# Fitting a minibinder to a helical face of YgiN

A surface rich in alanine and glycine offers a binder few side chains to grip. When long, charged residues are scattered among them, the binder must lie close to the backbone without burying a charge that has no partner. This is the problem posed by a largely helical site on YgiN, a putative quinol monooxygenase from Burkholderiales.

Target sequence: MIHVIATITALPGSRDAVLELFSKNRPAVLAENGCISYEAVVDVPGFGAIQTPLGNDTFAVIERWESAEALKAHGASAHMAEYARNTKPLLASRVINVLQAC

Starting binder, 78 residues: SLDFFYKYSDNDGFQYVAQFYIYELEQLAKNGGSKKEKKKAKKEFKKFIKSVEKILKKQGMTKKDKQFLKELRKILNQ

A model of the two together, with the target as the first chain:
Amino acid sequence: MIHVIATITALPGSRDAVLELFSKNRPAVLAENGCISYEAVVDVPGFGAIQTPLGNDTFAVIERWESAEALKAHGASAHMAEYARNTKPLLASRVINVLQAC
Amino acid sequence: SLDFFYKYSDNDGFQYVAQFYIYELEQLAKNGGSKKEKKKAKKEFKKFIKSVEKILKKQGMTKKDKQFLKELRKILNQ
Repeated sequence: MIHVIATITALPGSRDAVLELFSKNRPAVLAENGCISYEAVVDVPGFGAIQTPLGNDTFAVIERWESAEALKAHGASAHMAEYARNTKPLLASRVINVLQAC
Repeated sequence: SLDFFYKYSDNDGFQYVAQFYIYELEQLAKNGGSKKEKKKAKKEFKKFIKSVEKILKKQGMTKKDKQFLKELRKILNQ
């Protein structure tokens, strides 16, 4: 099992537009062979001192994949290519962590 | 991870999958992988390149996309 955390920072004022595009693409991702889960997450409002905020321009995608092959197929997919083209003008930065249980 | 070469593609998925294949080829060369393993890895990389080209042609291939494919084929043939 492969875990992925994709931390996505949009240009100021663009996070909702990116999240809308994510939401439209998510059904295609969930239908991929070997996709276990694929979910966008944002800060819980006002959670208190334990919380290190992502920030208002940032969201994360929490992903689980059955295999490295499934993750490779995801990255090479047509729907991800269209998503990437449409989101590129709205994004400031991206950090991807590919992880495993220890 | 090595430096991310976003200058070759606007599609982060294509870039990270390409780096996955390139890393595999580099490890096989560095660590003395078998001839069979190297041939299989090159075959899979070639399949990936063809798949990406098909998607990009359908979507409308840009100048940057053409350069990305050119760099991948160059690596494949080294």

All structures and binding effects described here are predicted by computation, and none is measured in a laboratory. Each mutant is made from the best design so far, called the template, and compared with it. The first template is the starting binder, which cannot be placed on the target with confidence.

## 1. V17E and Q59F

Against the target, the V17E/Q59F form is predicted to perform worse than the template. It adds a charge to binder helix 2 and an aromatic ring to helix 3. Neither design has a reliable pose, so contacts cannot explain the loss. Both changes are dropped.

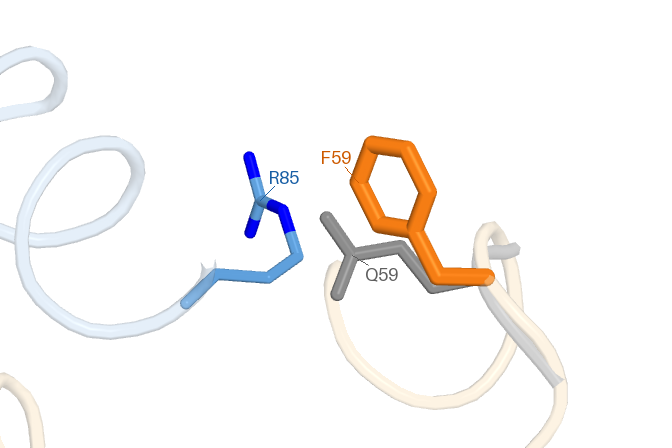
Q59F near target Arg85, with the old binder laid onto the new pose; close-ups show the old side chain in gray, the new in orange and target residues in blue. The close-ups each come from a single predicted structure, whose polar contacts are dashed; only those that persist from model to model count as bonds in the text.

## 2. Y16L and S51K

For the Y16L/S51K mutant, the modelled interface binds better. A credible pose emerges, in which Leu16 on binder helix 2 grazes target Ile96, and Lys51 on helix 3 rests against target Ala76. Removing the bulky tyrosine may let the helix settle closer, but neither change is tested alone. This mutant becomes the template.

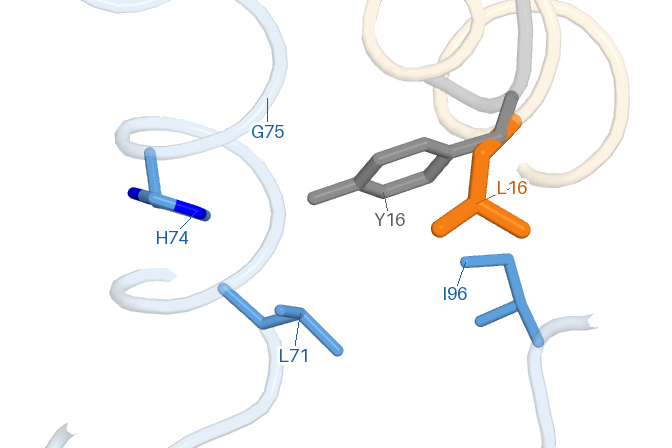
Y16L with target Leu71, His74, Gly75 and Ile96.

## 3. D10A and Y21Q

Following D10A and Y21Q, predicted binding is sharply reduced. In the template, loop residue Asp10 forms a salt bridge with target Lys88, while Tyr21 on helix 2 lies against target Lys72. The mutant gives up both the carboxylate and the ring, and no longer has a dependable pose. Either loss could be responsible, and the template stays.

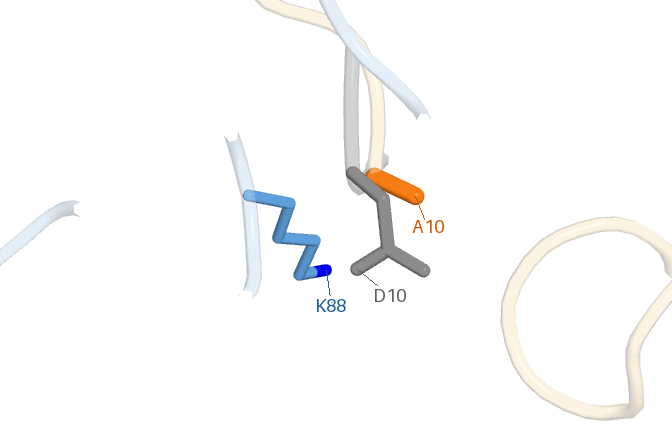
D10A with target Lys88.

## 4. N11W

For N11W, the computed verdict is strongly unfavorable. The binder's loop residue Asn11 only brushes target Gly75, Met80, Ala81 and Ala84, and with tryptophan there the placement becomes uncertain. Light contacts can look like room to grow, but this space is probably too tight for an indole ring. Asn11 stays.

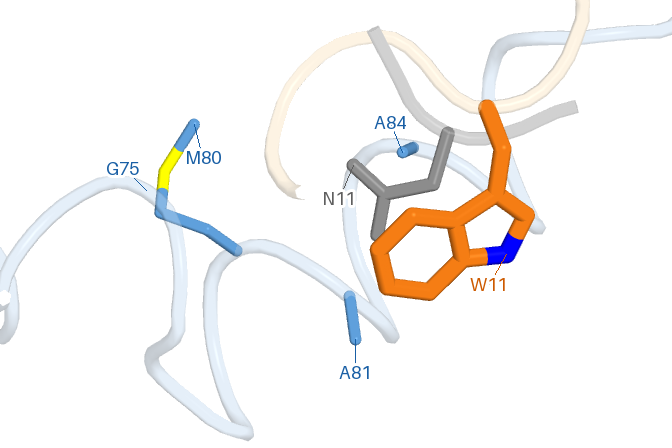
N11W with target Gly75, Met80, Ala81 and Ala84.

## 5. V17I and F20M

The predicted effect of V17I with F20M is severely detrimental. On the template's helix 2, Val17 sits against target Lys72 and Gly75, and Phe20 also meets that lysine. The mutant finds no convincing pose and is set aside. Glycine lets a partner approach closely, so isoleucine's extra carbon might crowd the fit, though this pair alone cannot show which change is at fault.

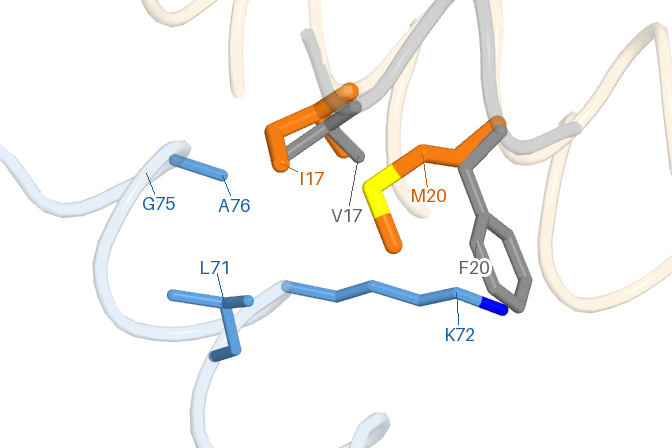
V17I and F20M with target Leu71, Lys72, Gly75 and Ala76.

## 6. D12V

In the modelled complex, D12V is roughly affinity-neutral. Asp12, at the start of binder helix 2, forms a salt bridge with target Arg94. Valine loses the bridge but still leans on the arginine and reaches target Ile96, which binder Leu16 now also meets more fully. Added nonpolar contact plausibly offsets the lost charge pair. The template is unchanged.

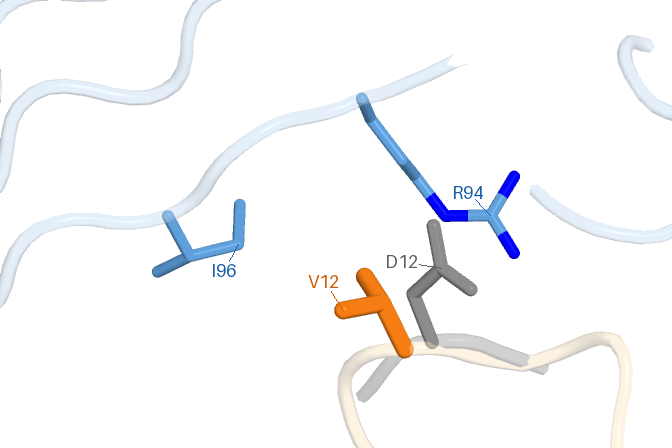
D12V with target Arg94 and Ile96.

## 7. F20M

Against the target, the F20M form is predicted to outperform the template. Where the binder's Phe20 meets only target Lys72, Met20 also reaches Ala68 and Leu71, and binder Glu24 gains a salt bridge to that lysine. A flexible chain seems to follow this surface better than a rigid ring. F20M joins the template, and the loss in mutant 5 now points to V17I, alone or in combination.

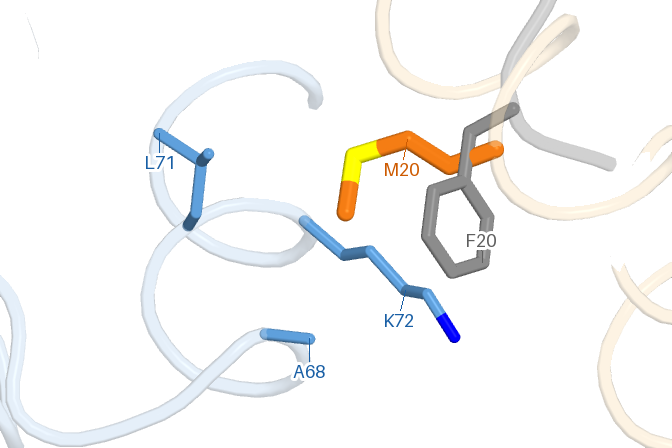
F20M with target Ala68, Leu71 and Lys72.

## 8. D12E and L16V

For the D12E/L16V mutant, the interface is expected to bind far worse. Binder Glu12 keeps the salt bridge to target Arg94. However, Val16 loses leucine's light touch on target Val98, and binder Met20 slips off target Leu71. Suspicion falls on valine, which is shorter and less suited to a helix, but the changes are not separated. Neither is kept.

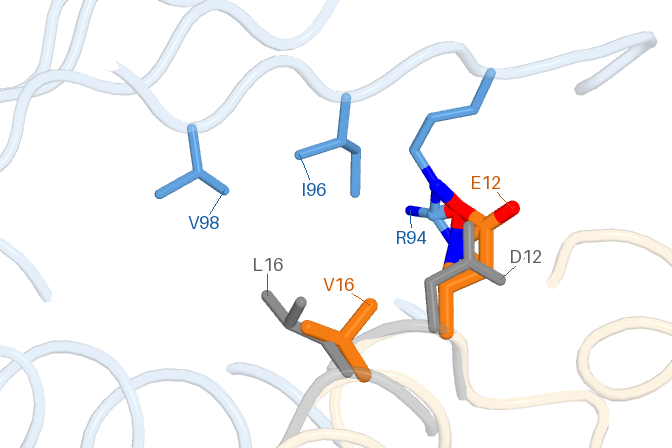
D12E and L16V with target Arg94, Ile96 and Val98.

## 9. E24Q

Following E24Q, computed binding falls steeply. Glu24 on binder helix 2 pairs with target Lys72, despite lying near the like-charged target Glu69. Neutral glutamine holds no lasting contact, and binder Met20 loses target Ala68 and Leu71. A new backbone hydrogen bond between binder Gln59 and target Arg85 does not compensate. The salt bridge appears to steady the neighboring packing, and Glu24 stays.

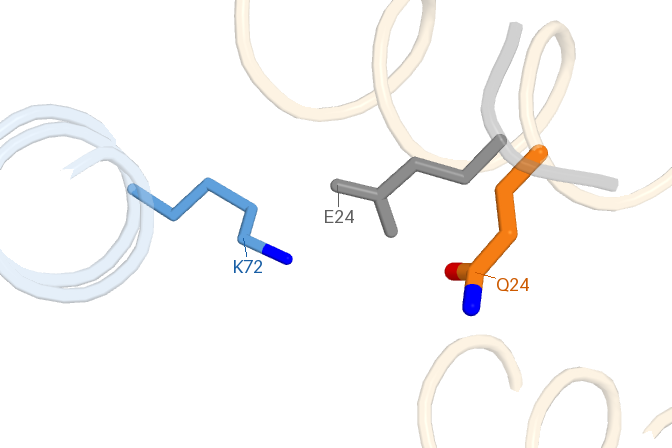
E24Q with target Lys72.

## 10. F14Y

For F14Y, the predicted verdict is unfavorable. Phe14 on binder helix 2 lies against target Ala76 and Ala81, whereas tyrosine only skims these and Gly75. Alanine methyl groups offer a hydroxyl no hydrogen-bond partner, which may push the ring away. Phenylalanine is retained.

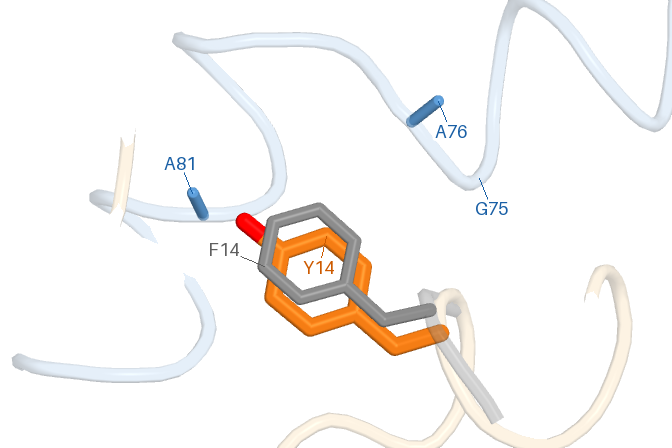
F14Y with target Gly75, Ala76 and Ala81.

## 11. Y8W

The effect of Y8W on modelled binding is about neutral. Neither ring at this position on binder helix 1 makes a persistent contact with the target, so the larger one presumably has nothing to add. The template keeps Tyr8.

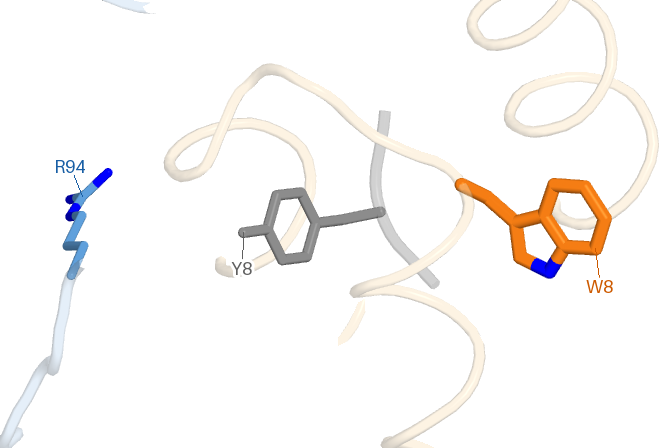
Y8W with target Arg94.

## 12. Y21Q

In the complex, Y21Q is predicted to reduce affinity. The binder's Tyr21 rests on target Lys72, but glutamine hardly reaches it, and binder Met20 loses target Leu71. The ring probably gives the lysine's hydrocarbon stem a broad surface to lie on, and it stays. The loss is milder than in mutant 3, hinting that D10A also cost something, although the templates differ.

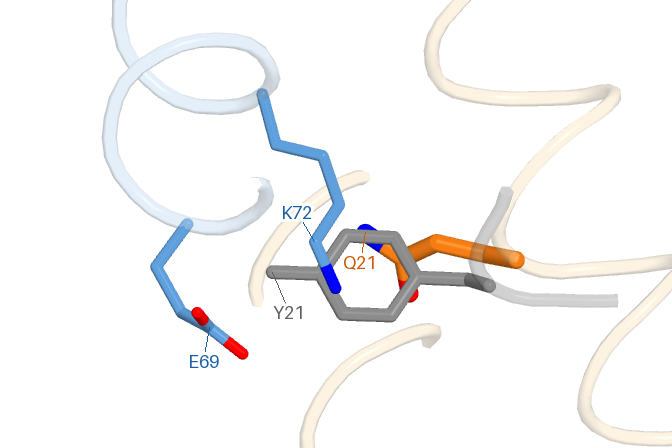
Y21Q with target Glu69 and Lys72.

## 13. D12P

Against the target, the D12P form is computed to perform better than the template. Binder Pro12 stays against target Arg94 without the salt bridge, so contacts alone do not explain the gain. Proline often suits a helix's first turn and may hold the backbone in a useful shape. As with D12V, the charge looks dispensable. D12P is carried forward.

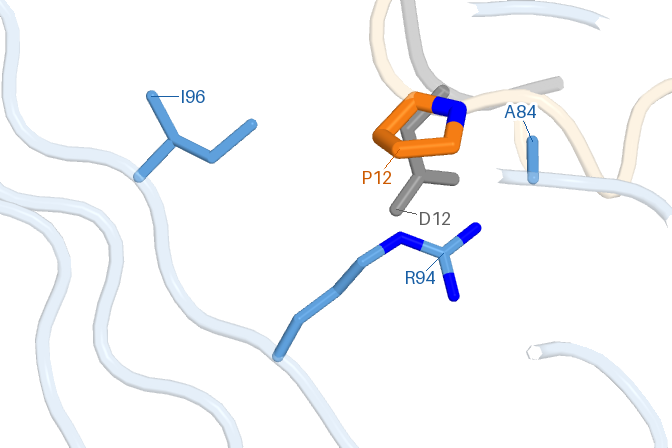
D12P with target Ala84, Arg94 and Ile96.

## 14. I55Q

For the I55Q mutant, the modelled interface binds worse. Ile55 on binder helix 3 covers target Ala78. Glutamine instead hydrogen-bonds to the backbone of target Ala76, while binder Gln59 loses its packing and hydrogen bond with target Ala81. The new polar contact apparently cannot repay these losses, so Ile55 remains.

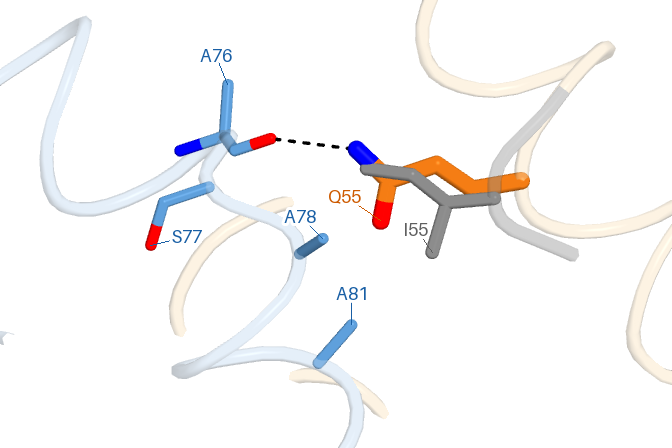
I55Q with target Ala76, Ser77, Ala78 and Ala81.

## 15. F5L and K51T

Following F5L and K51T, predicted binding is enhanced. Position 5 on binder helix 1 has no stable target contact before or after, and Thr51 touches target Ala76 more lightly than lysine does. Binder Lys64 also comes near target Lys88, a like charge. These contacts do not account for the gain, and neither change can be credited alone. Both enter the template.

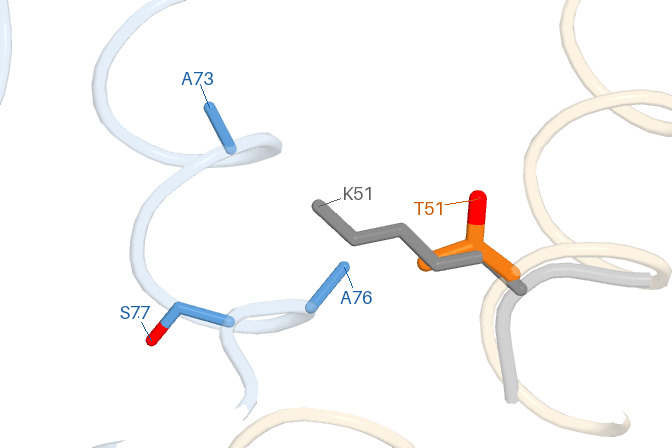
K51T with target Ala73, Ala76 and Ser77.

## 16. I55V

For I55V, the computed verdict is unfavorable. Binder Val55 still meets target Ala78, so no lost contact explains the result. Being one carbon smaller, it may cover the alanine less snugly. Together with I55Q, this suggests that both size and nonpolar character matter. Isoleucine is kept.

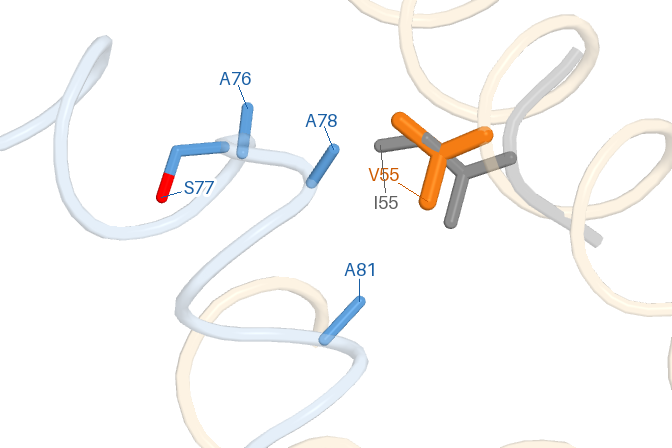
I55V with target Ala76, Ser77, Ala78 and Ala81.

## 17. G13A and Q59E

The expected effect of G13A with Q59E is strongly detrimental. On binder helix 2, Ala13 presses on target Gly75, which glycine only grazes. On helix 3, Glu59 trades glutamine's hydrogen bond to the backbone of target Ala81 for a salt bridge with target Arg85. The added methyl may wedge the helices apart, or the trade may be a poor one. Despite the new contacts, neither change is kept.

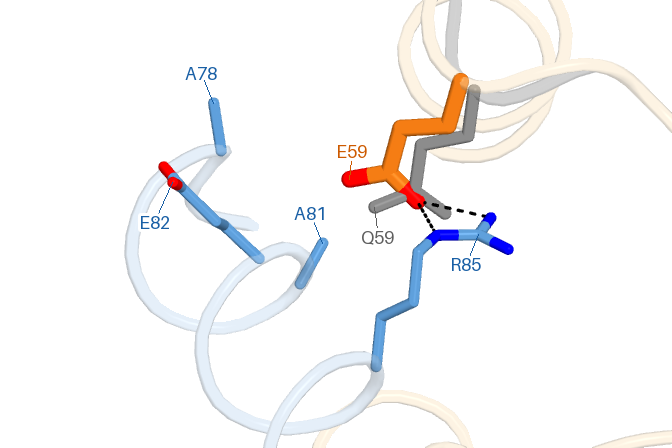
Q59E with target Ala78, Ala81, Glu82 and Arg85.

## What this target wants

The best design is mutant 15, which is predicted to bind far better than the start and has a confidently modelled interface. Relative to the start, it carries F5L, D12P, Y16L, F20M and S51T.

Final sequence: SLDFLYKYSDNPGFQLVAQMYIYELEQLAKNGGSKKEKKKAKKEFKKFIKTVEKILKKQGMTKKDKQFLKELRKILNQ

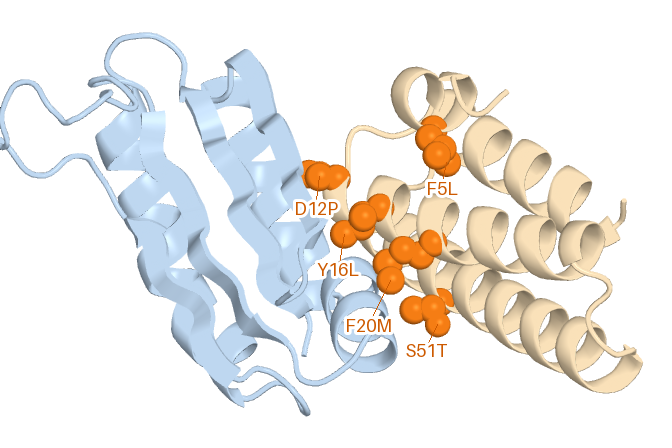
The whole final complex, with the target pale blue, the binder pale orange and side chains that differ from the start as orange spheres.

The predictions favor a closely fitted, largely nonpolar face on binder helix 2. Target Lys72 is its focus, met by the binder's compact Val17, flexible Met20, aromatic Tyr21 and negatively charged Glu24. Binder Leu16 and Met20 cover target Leu71, while binder Phe14 and Phe48 cover target Ala76.

Around this core, the models favor isoleucine at binder position 55 over target Ala78, and proline at 12 beside target Arg94. Binder Asp10 pairs with target Lys88, and binder Gln59 bonds to the backbone of target Ala81. Both look worth keeping, though neither is tested alone.

The predictions argue against a bulky ring at binder position 11, a hydroxyl on the ring at 14, glutamine at 21 or 24, and a smaller or polar residue at 55. More tentatively, they warn against enlarging 13 or 17 and shortening 16. On this surface, a new hydrogen bond or salt bridge is no guarantee of better predicted binding, because the surrounding fit has to survive it.